Q: The target is a MazG-like family protein from a Bacillota bacterium, possibly a single domain of it: MAFQGSVGSTEKEVVSRVDIARNIKTIEWLKTELIGGLSSLFKGMLKNSDELIADSLANIVVGCYLLGKRLGLPYGALDEKVAEKVKANLEQGHEIEAWYGDFSLLKRYLTGRKT

The starting design is a 65-residue minibinder: MTRREEAEWLEGAFAGLRQMLATSLEENSGVIGAEERAEMLSRVRSKQQDTLDEAYSLAAEEEAS

Computed backbone of the complex, before any changes:
Amino acid sequence: MAFQGSVGSTEKEVVSRVDIARNIKTIEWLKTELIGGLSSLFKGMLKNSDELIADSLANIVVGCYLLGKRLGLPYGALDEKVAEKVKANLEQGHEIEAWYGDFSLLKRYLTGRKT
Amino acid sequence: MTRREEAEWLEGAFAGLRQMLATSLEENSGVIGAEERAEMLSRVRSKQQDTLDEAYSLAAEEEAS
Repeated sequence: MAFQGSVGSTEKEVVSRVDIARNIKTIEWLKTELIGGLSSLFKGMLKNSDELIADSLANIVVGCYLLGKRLGLPYGALDEKVAEKVKANLEQGHEIEAWYGDFSLLKRYLTGRKT
Repeated sequence: MTRREEAEWLEGAFAGLRQMLATSLEENSGVIGAEERAEMLSRVRSKQQDTLDEAYSLAAEEEAS
């Protein structure tokens, strides 16, 4: 009787448990993909394969956004964090910037493309 | 560091990443069945082995020259 009187609540509880389980499985799958992507990136570098390097990097970037979203970090918030990291490294005088100007170049690219 | 030493360090790092993933999957064994967990680990292991095969091949080439 208690379960019948709560059919709507019972169905919401079942859907909620399915949603929670799916979220956990998705997070674990994304961890798997990130580790795999990093591993494949190393292969691309060892082989000097521009295609594998680009593919691996793209998979890593996509995985970061999707994992962030699953963990409660909206896509825009991750973009803001990336911008903050670039700015911080510019202000701190990172050796990569001193040698190549790469943080300045990345900042210009990111602000110019407007996602 | 020689290419063999680099390959051996990479192998150790890869094993550590697999162990972290395995621990995480086991903690979620009530949600993710054993077959799916094995598939996830196997996918990582396969990609890592491909990379290690390349790294050790380069080490062998260095040692032969």

How does it sit?

A: Two binder helices and their connecting loop lie against a helical stretch of the target. The first helix lays Leu10, Phe14, Leu17 and Leu21 along target Phe42, Ser39, Ile35 and Thr32. The loop covers target Ala21, Ile24 and Lys25, and the second helix runs back toward target Leu46, with salt bridges to Lys25 and Glu33. These structures are predictions, and every outcome is inferred from them without any measurement.

Q: Each trial mutates the parent, the best binder so far. What does V31A/V44A do?

A: It is expected to hurt. In the loop, Ala31 still meets target Ala21 and Ile24, but Ala44 on the second helix hardly reaches target Thr32 and Ile35, and binder Leu17 loses Ile35 too. Thinner nonpolar packing may be the cost.

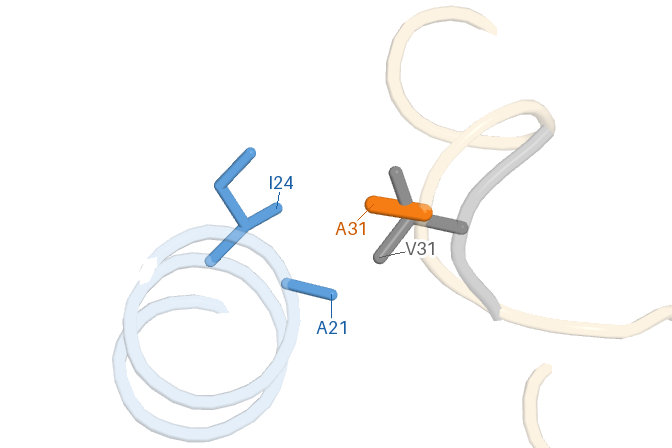
V31A beside target Ala21 and Ile24, with the old side chain gray, the new one orange and the target's residues blue. Each close-up shows one of several predicted models, with close polar atoms joined by dashes; some don't hold up in repeat predictions, and the text doesn't count them.

Q: What about F14T/L17G, on the first helix?

A: The calculation sees little difference, so the parent stays. Thr14 gives up target Phe42 and only grazes Ser39, while Gly17 and binder Val44 lose their packing against target Ile35. The contacts do not explain why so much loss is tolerated.

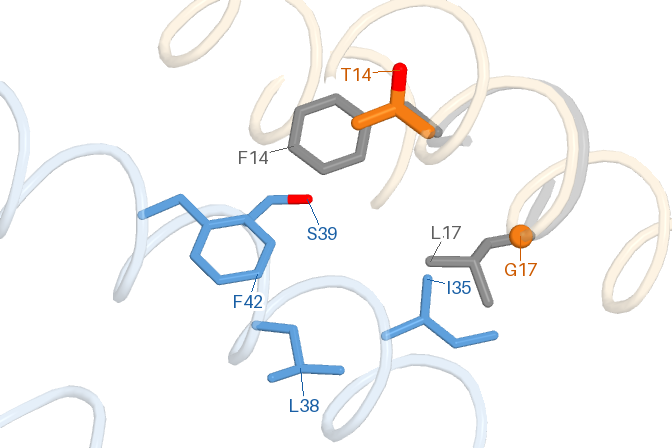
F14T/L17G with target Ile35, Leu38, Ser39 and Phe42.

Q: And N28H?

A: It is about neutral and is not kept. At the end of the first helix, histidine still rests on target Ile24 and replaces asparagine's hydrogen bond to target Glu28 with packing. That bond seems dispensable.

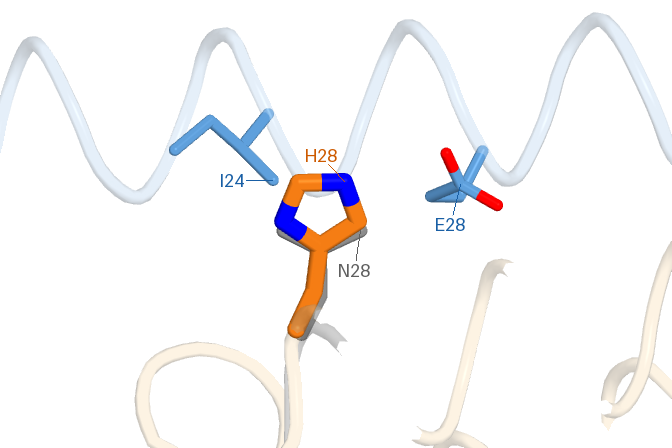
N28H near target Ile24 and Glu28.

Q: How does L25E/E36K fare?

A: The calculation strongly disfavors it and finds no reliable pose. In the parent, Leu25 lies against target Glu28, and Glu36 forms a salt bridge with target Lys25. Both mutations would put like charges together, so repulsion is a plausible cause.

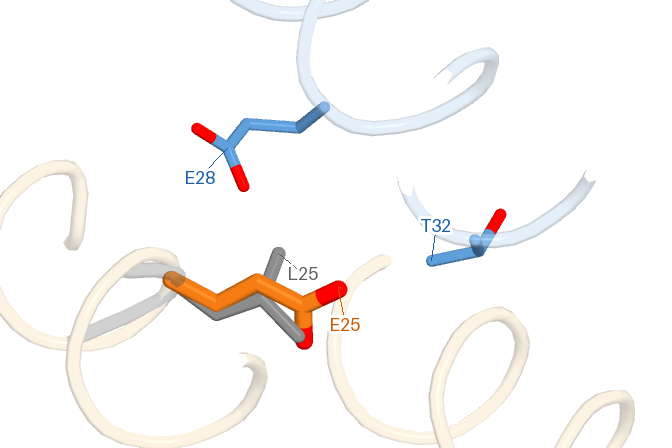
L25E with target Glu28 and Thr32.

Q: What happens with I32L/M40Y?

A: The prediction hardly moves, and the parent stands. Leu32 keeps the loop's contacts with target Lys25 and Glu28, and Tyr40 covers target Glu28, Trp29 and Thr32 as methionine does. Binder Asn28 adds packing on target Glu28, and binder Gln48 a hydrogen bond to target Ser39, without evident benefit.

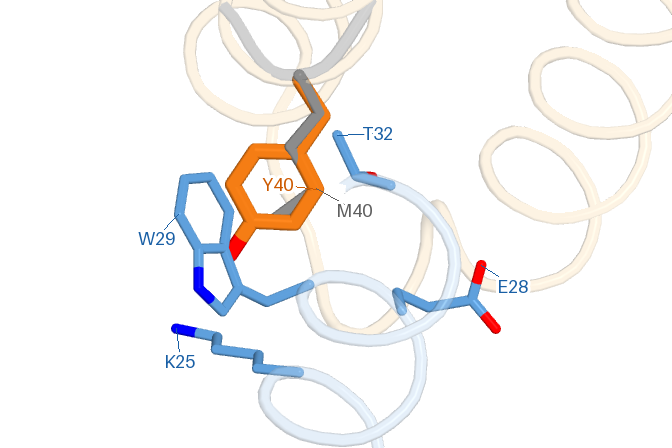
M40Y among target Lys25, Glu28, Trp29 and Thr32.

Q: And I32Q/A55P?

A: This pair is expected to hurt badly, and its placement is uncertain. Glutamine makes a nonpolar loop contact with target Lys25 and Glu28 polar. Ala55 only brushes target Leu46, but proline there could distort the second helix. Either might be responsible.

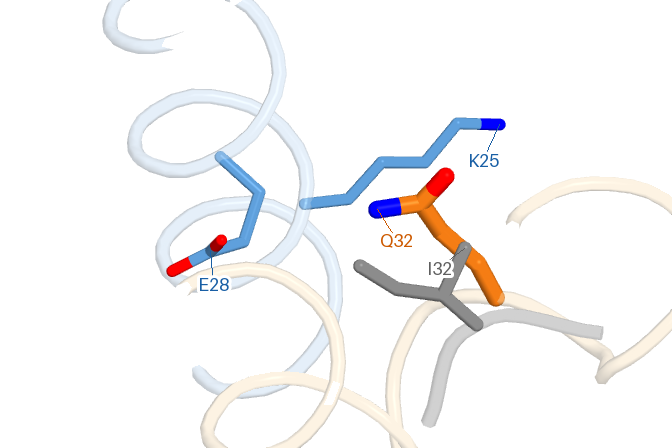
I32Q, laid onto the earlier design's pose, beside target Lys25 and Glu28.

Q: What comes of L21I/S24A?

A: It is disfavored, with no dependable pose. Alanine cannot make Ser24's hydrogen bonds to target Glu28 and Lys31. Isoleucine, branching closer to the backbone, may also fit target Thr32 and Ile35 less well than Leu21 does.

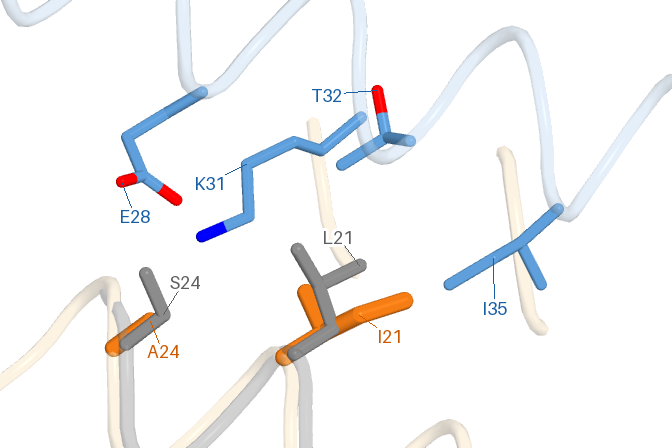
L21I/S24A with target Glu28, Lys31, Thr32 and Ile35.

Q: How about K47S/D50S, on the second helix?

A: The calculation favors it, and it becomes the parent. Where Lys47 leans on target Gly36, Ser47 hydrogen-bonds to target Ser39, including through backbone. Ser50 turns a packing contact with target Lys43 into a hydrogen bond, and binder Gln48 and Thr51 gain bonds to Ser39. Small polar side chains probably let the helix settle close to this patch.

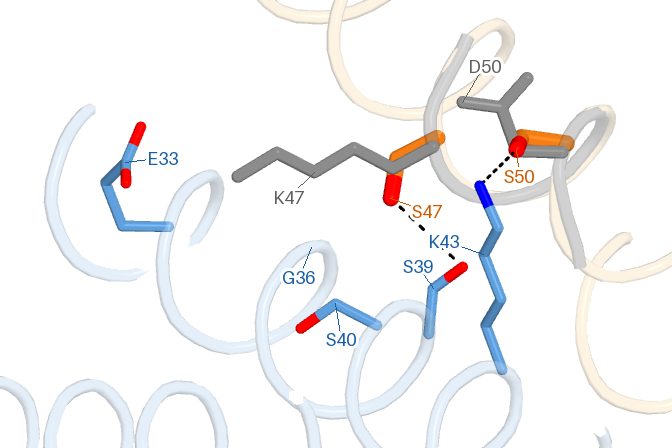
K47S/D50S with target Gly36, Ser39, Ser40 and Lys43.

Q: What does N28T/I32L do?

A: It is expected to hurt. Thr28 touches target Ile24 and Glu28 without the hydrogen bond, Leu32 keeps isoleucine's contacts, and binder Gln48 loses its backbone bond to target Ser39. Since His28 and Leu32 each appear in neutral trials, threonine is the likelier culprit, though it is not isolated.

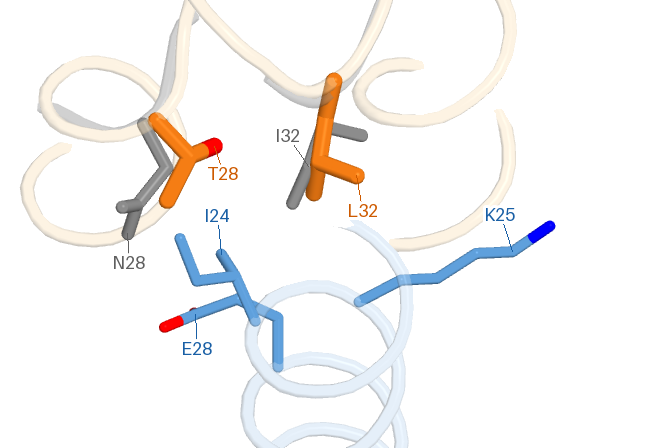
N28T/I32L beside target Ile24, Lys25 and Glu28.

Q: And L10A/F14I?

A: It is heavily disfavored, and no pose can be trusted. Both parent residues press on target Phe42, and both replacements are smaller. Thr14 is tolerated with Leu10 present, so the trouble may be shortening position 10, or uncovering that ring from both sides.

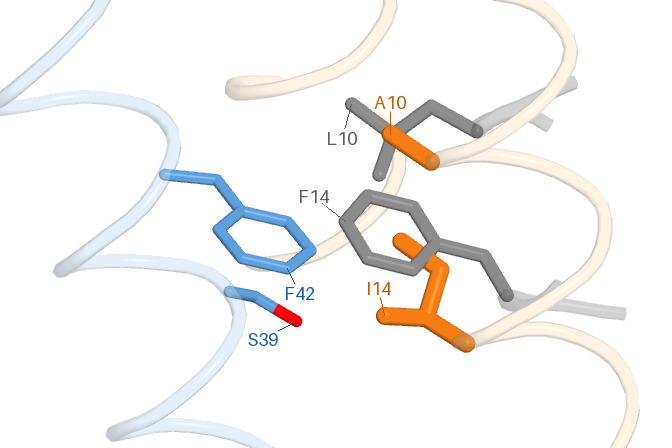
L10A/F14I with target Ser39 and Phe42.

Q: What is the outcome for F14Y/E54N?

A: A large loss is expected, again without a credible pose. Tyrosine adds a hydroxyl where Phe14 meets target Ser39 and Phe42, perhaps with too little room. Asparagine is shorter than Glu54 and may cover target Leu46 and Lys47 poorly. The two effects cannot be separated.

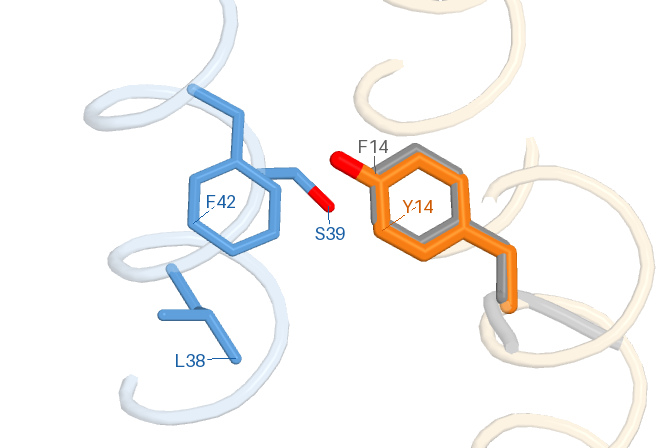
F14Y near target Leu38, Ser39 and Phe42.

Q: What about E54V alone?

A: It is expected neither to help nor to hurt, and is set aside. Valine keeps the contacts with target Leu46 and Lys47 and adds Lys43. The negative charge appears unnecessary, perhaps because nonpolar carbon can rest against the lysine stems.

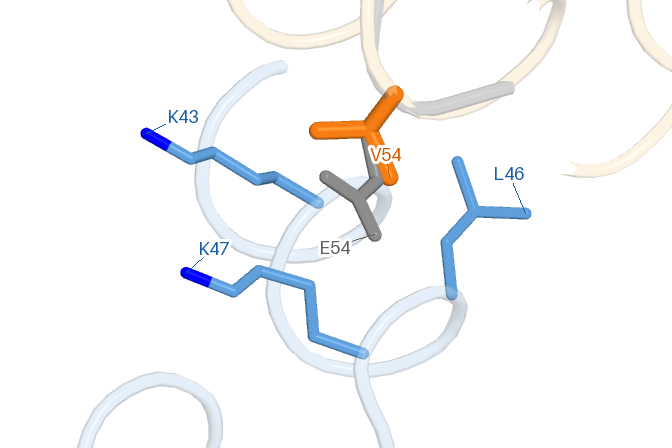
E54V against target Lys43, Leu46 and Lys47.

Q: How does L10M/I32V do?

A: It is expected to help, and both mutations enter the parent. Met10 takes over leucine's contact with target Phe42, while the smaller Val32 keeps target Lys25 and lets go of Glu28. Flexible methionine may fit the ring better, but the contacts offer no clear explanation.

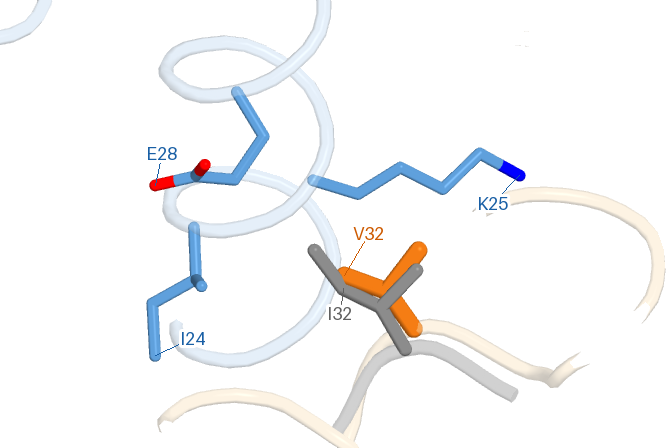
I32V with target Ile24, Lys25 and Glu28.

Q: And T23D/E54V?

A: This is favored by the calculation and carried forward. Val54 again lies against target Lys43, Leu46 and Lys47, while position 23 on the first helix has no lasting target contact before or after. E54V alone is neutral in the earlier parent, so the gain could come from Asp23 indirectly, from the pairing or from the changed background.

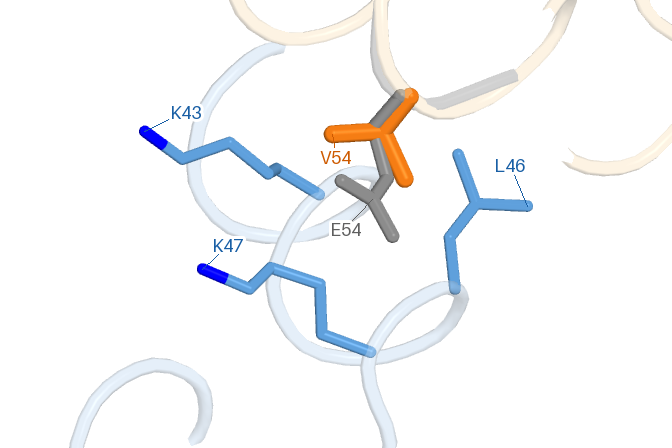
E54V beside target Lys43, Leu46 and Lys47.

Q: What does Q48V do?

A: It is expected to help, giving a new parent. Valine on the second helix only skims target Ser39, losing glutamine's backbone hydrogen bond. Binder Asn28 and Ser47 also lose bonds to target Glu28 and Gly36. However, binder Phe14 gains target Ile35 and Leu38, and binder Leu21 gains target Lys31. The mutation seems to work indirectly, by letting the first helix pack more fully.

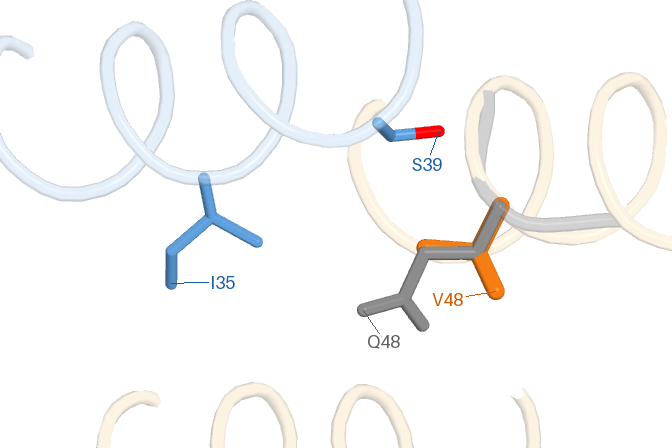
Q48V near target Ile35 and Ser39.

Q: How about L21Y/V31L?

A: The calculation disfavors it by a wide margin. Tyr21 keeps leucine's contacts and hydrogen-bonds to target Thr32 and the backbone of Glu28, and binder Asn28 regains its bond. But Leu31 holds only target Ile24, losing Ala21 and Lys25. Binder Phe14 and Leu17 come off target Ile35, and binder Met40 off Thr32. The extra bulk probably wedges the surfaces apart.

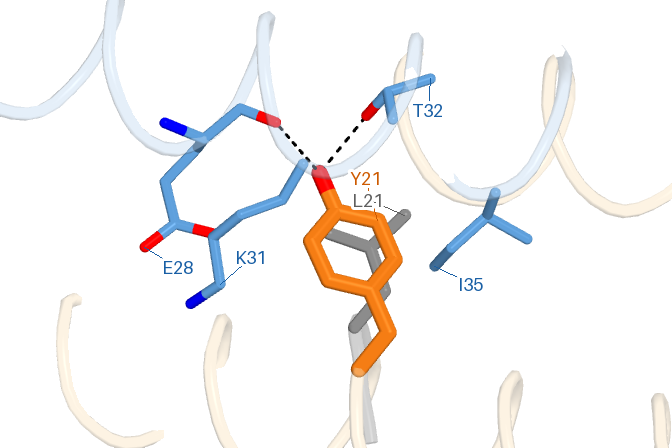
L21Y among target Glu28, Lys31, Thr32 and Ile35.

Q: And R3S/S24N?

A: It is expected to hurt. Ser3 loses arginine's faint touch on target Leu46. Asn24 scarcely meets target Glu28 and Lys31, both of which serine hydrogen-bonds, although binder Asn28 recovers its bond to Glu28. Losing the serine likely matters more, consistent with the trial containing S24A.

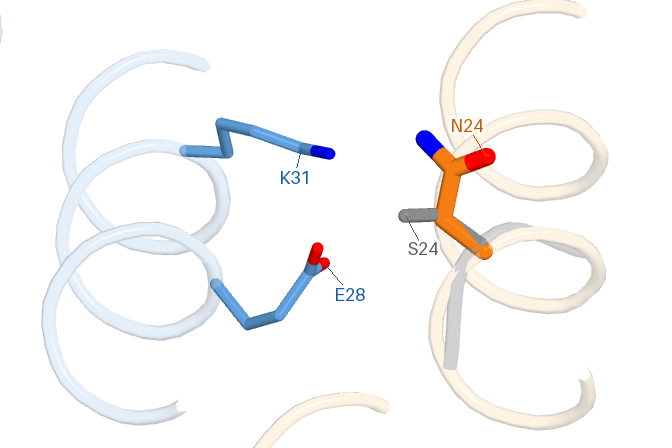
S24N with target Glu28 and Lys31.

Q: What happens with S47K/V48Q?

A: Restoring these two starting residues is disfavored. Lys47 returns to target Gly36 without serine's bonds to Ser39, and Gln48 makes only glancing contact with target Ile35 and Ser39. Binder Phe14 and Leu21 lose the packing gained with Q48V. Binder Asn28 bonding to target Glu28 and binder Arg43 touching target Thr32 apparently do not compensate.

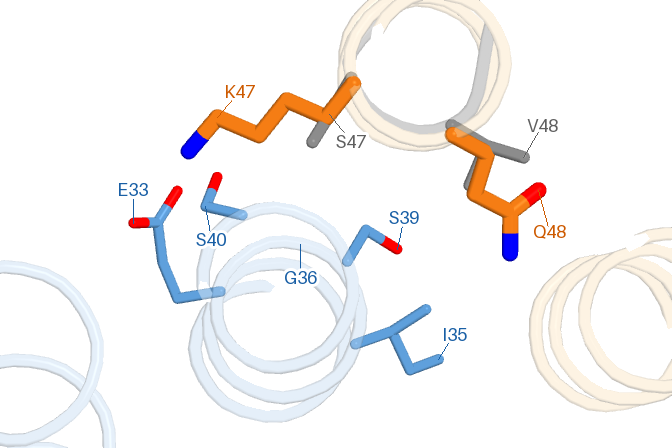
S47K/V48Q with target Ile35, Gly36, Ser39 and Ser40.

Q: Which design comes out best overall?

A: The one carrying L10M/T23D/I32V/K47S/Q48V/D50S/E54V, which the calculation favors greatly over the start and places confidently on the target.

Its sequence is: MTRREEAEWMEGAFAGLRQMLADSLEENSGVVGAEERAEMLSRVRSSVQSTLDVAYSLAAEEEAS

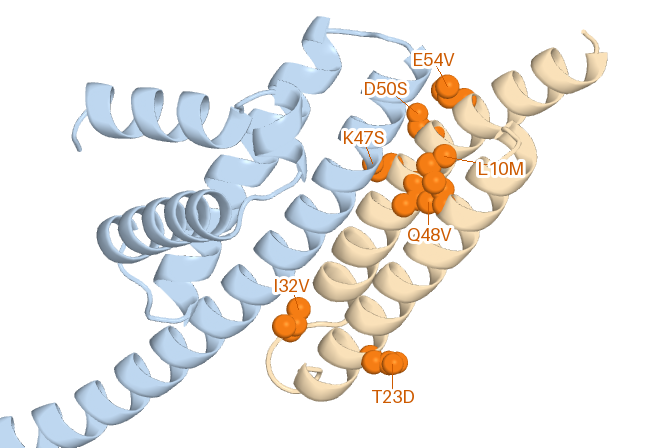
The whole final complex, with the target pale blue, the binder pale orange and side chains that differ from the start as orange spheres.

Q: What does this target want from a binder?

A: The predictions favor close nonpolar packing along target Thr32, Ile35, Leu38 and Phe42. The binder supplies it with a long side chain such as methionine at 10, phenylalanine at 14, leucine at 21 and valine at 44, though shrinking 14 and 17 together is tolerated in the starting design. Compact hydrophobic residues suit loop positions 31 and 32, and valine at 48 appears to improve packing elsewhere.

Among polar contacts, they favor small hydroxyl side chains: Ser24 for target Glu28 and Lys31, Ser47 and Thr51 for target Ser39, and Ser50 for target Lys43. Binder Glu36 and Arg43 complement target Lys25 and Glu33.

Mostly on the evidence of paired mutations, the predictions argue against like charges facing target Lys25 and Glu28, proline in the second helix, stripping the cover from target Phe42, replacing binder Ser24, and added bulk at binder positions 21 and 31. Extra hydrogen bonds are not expected to help when they come at the expense of packing.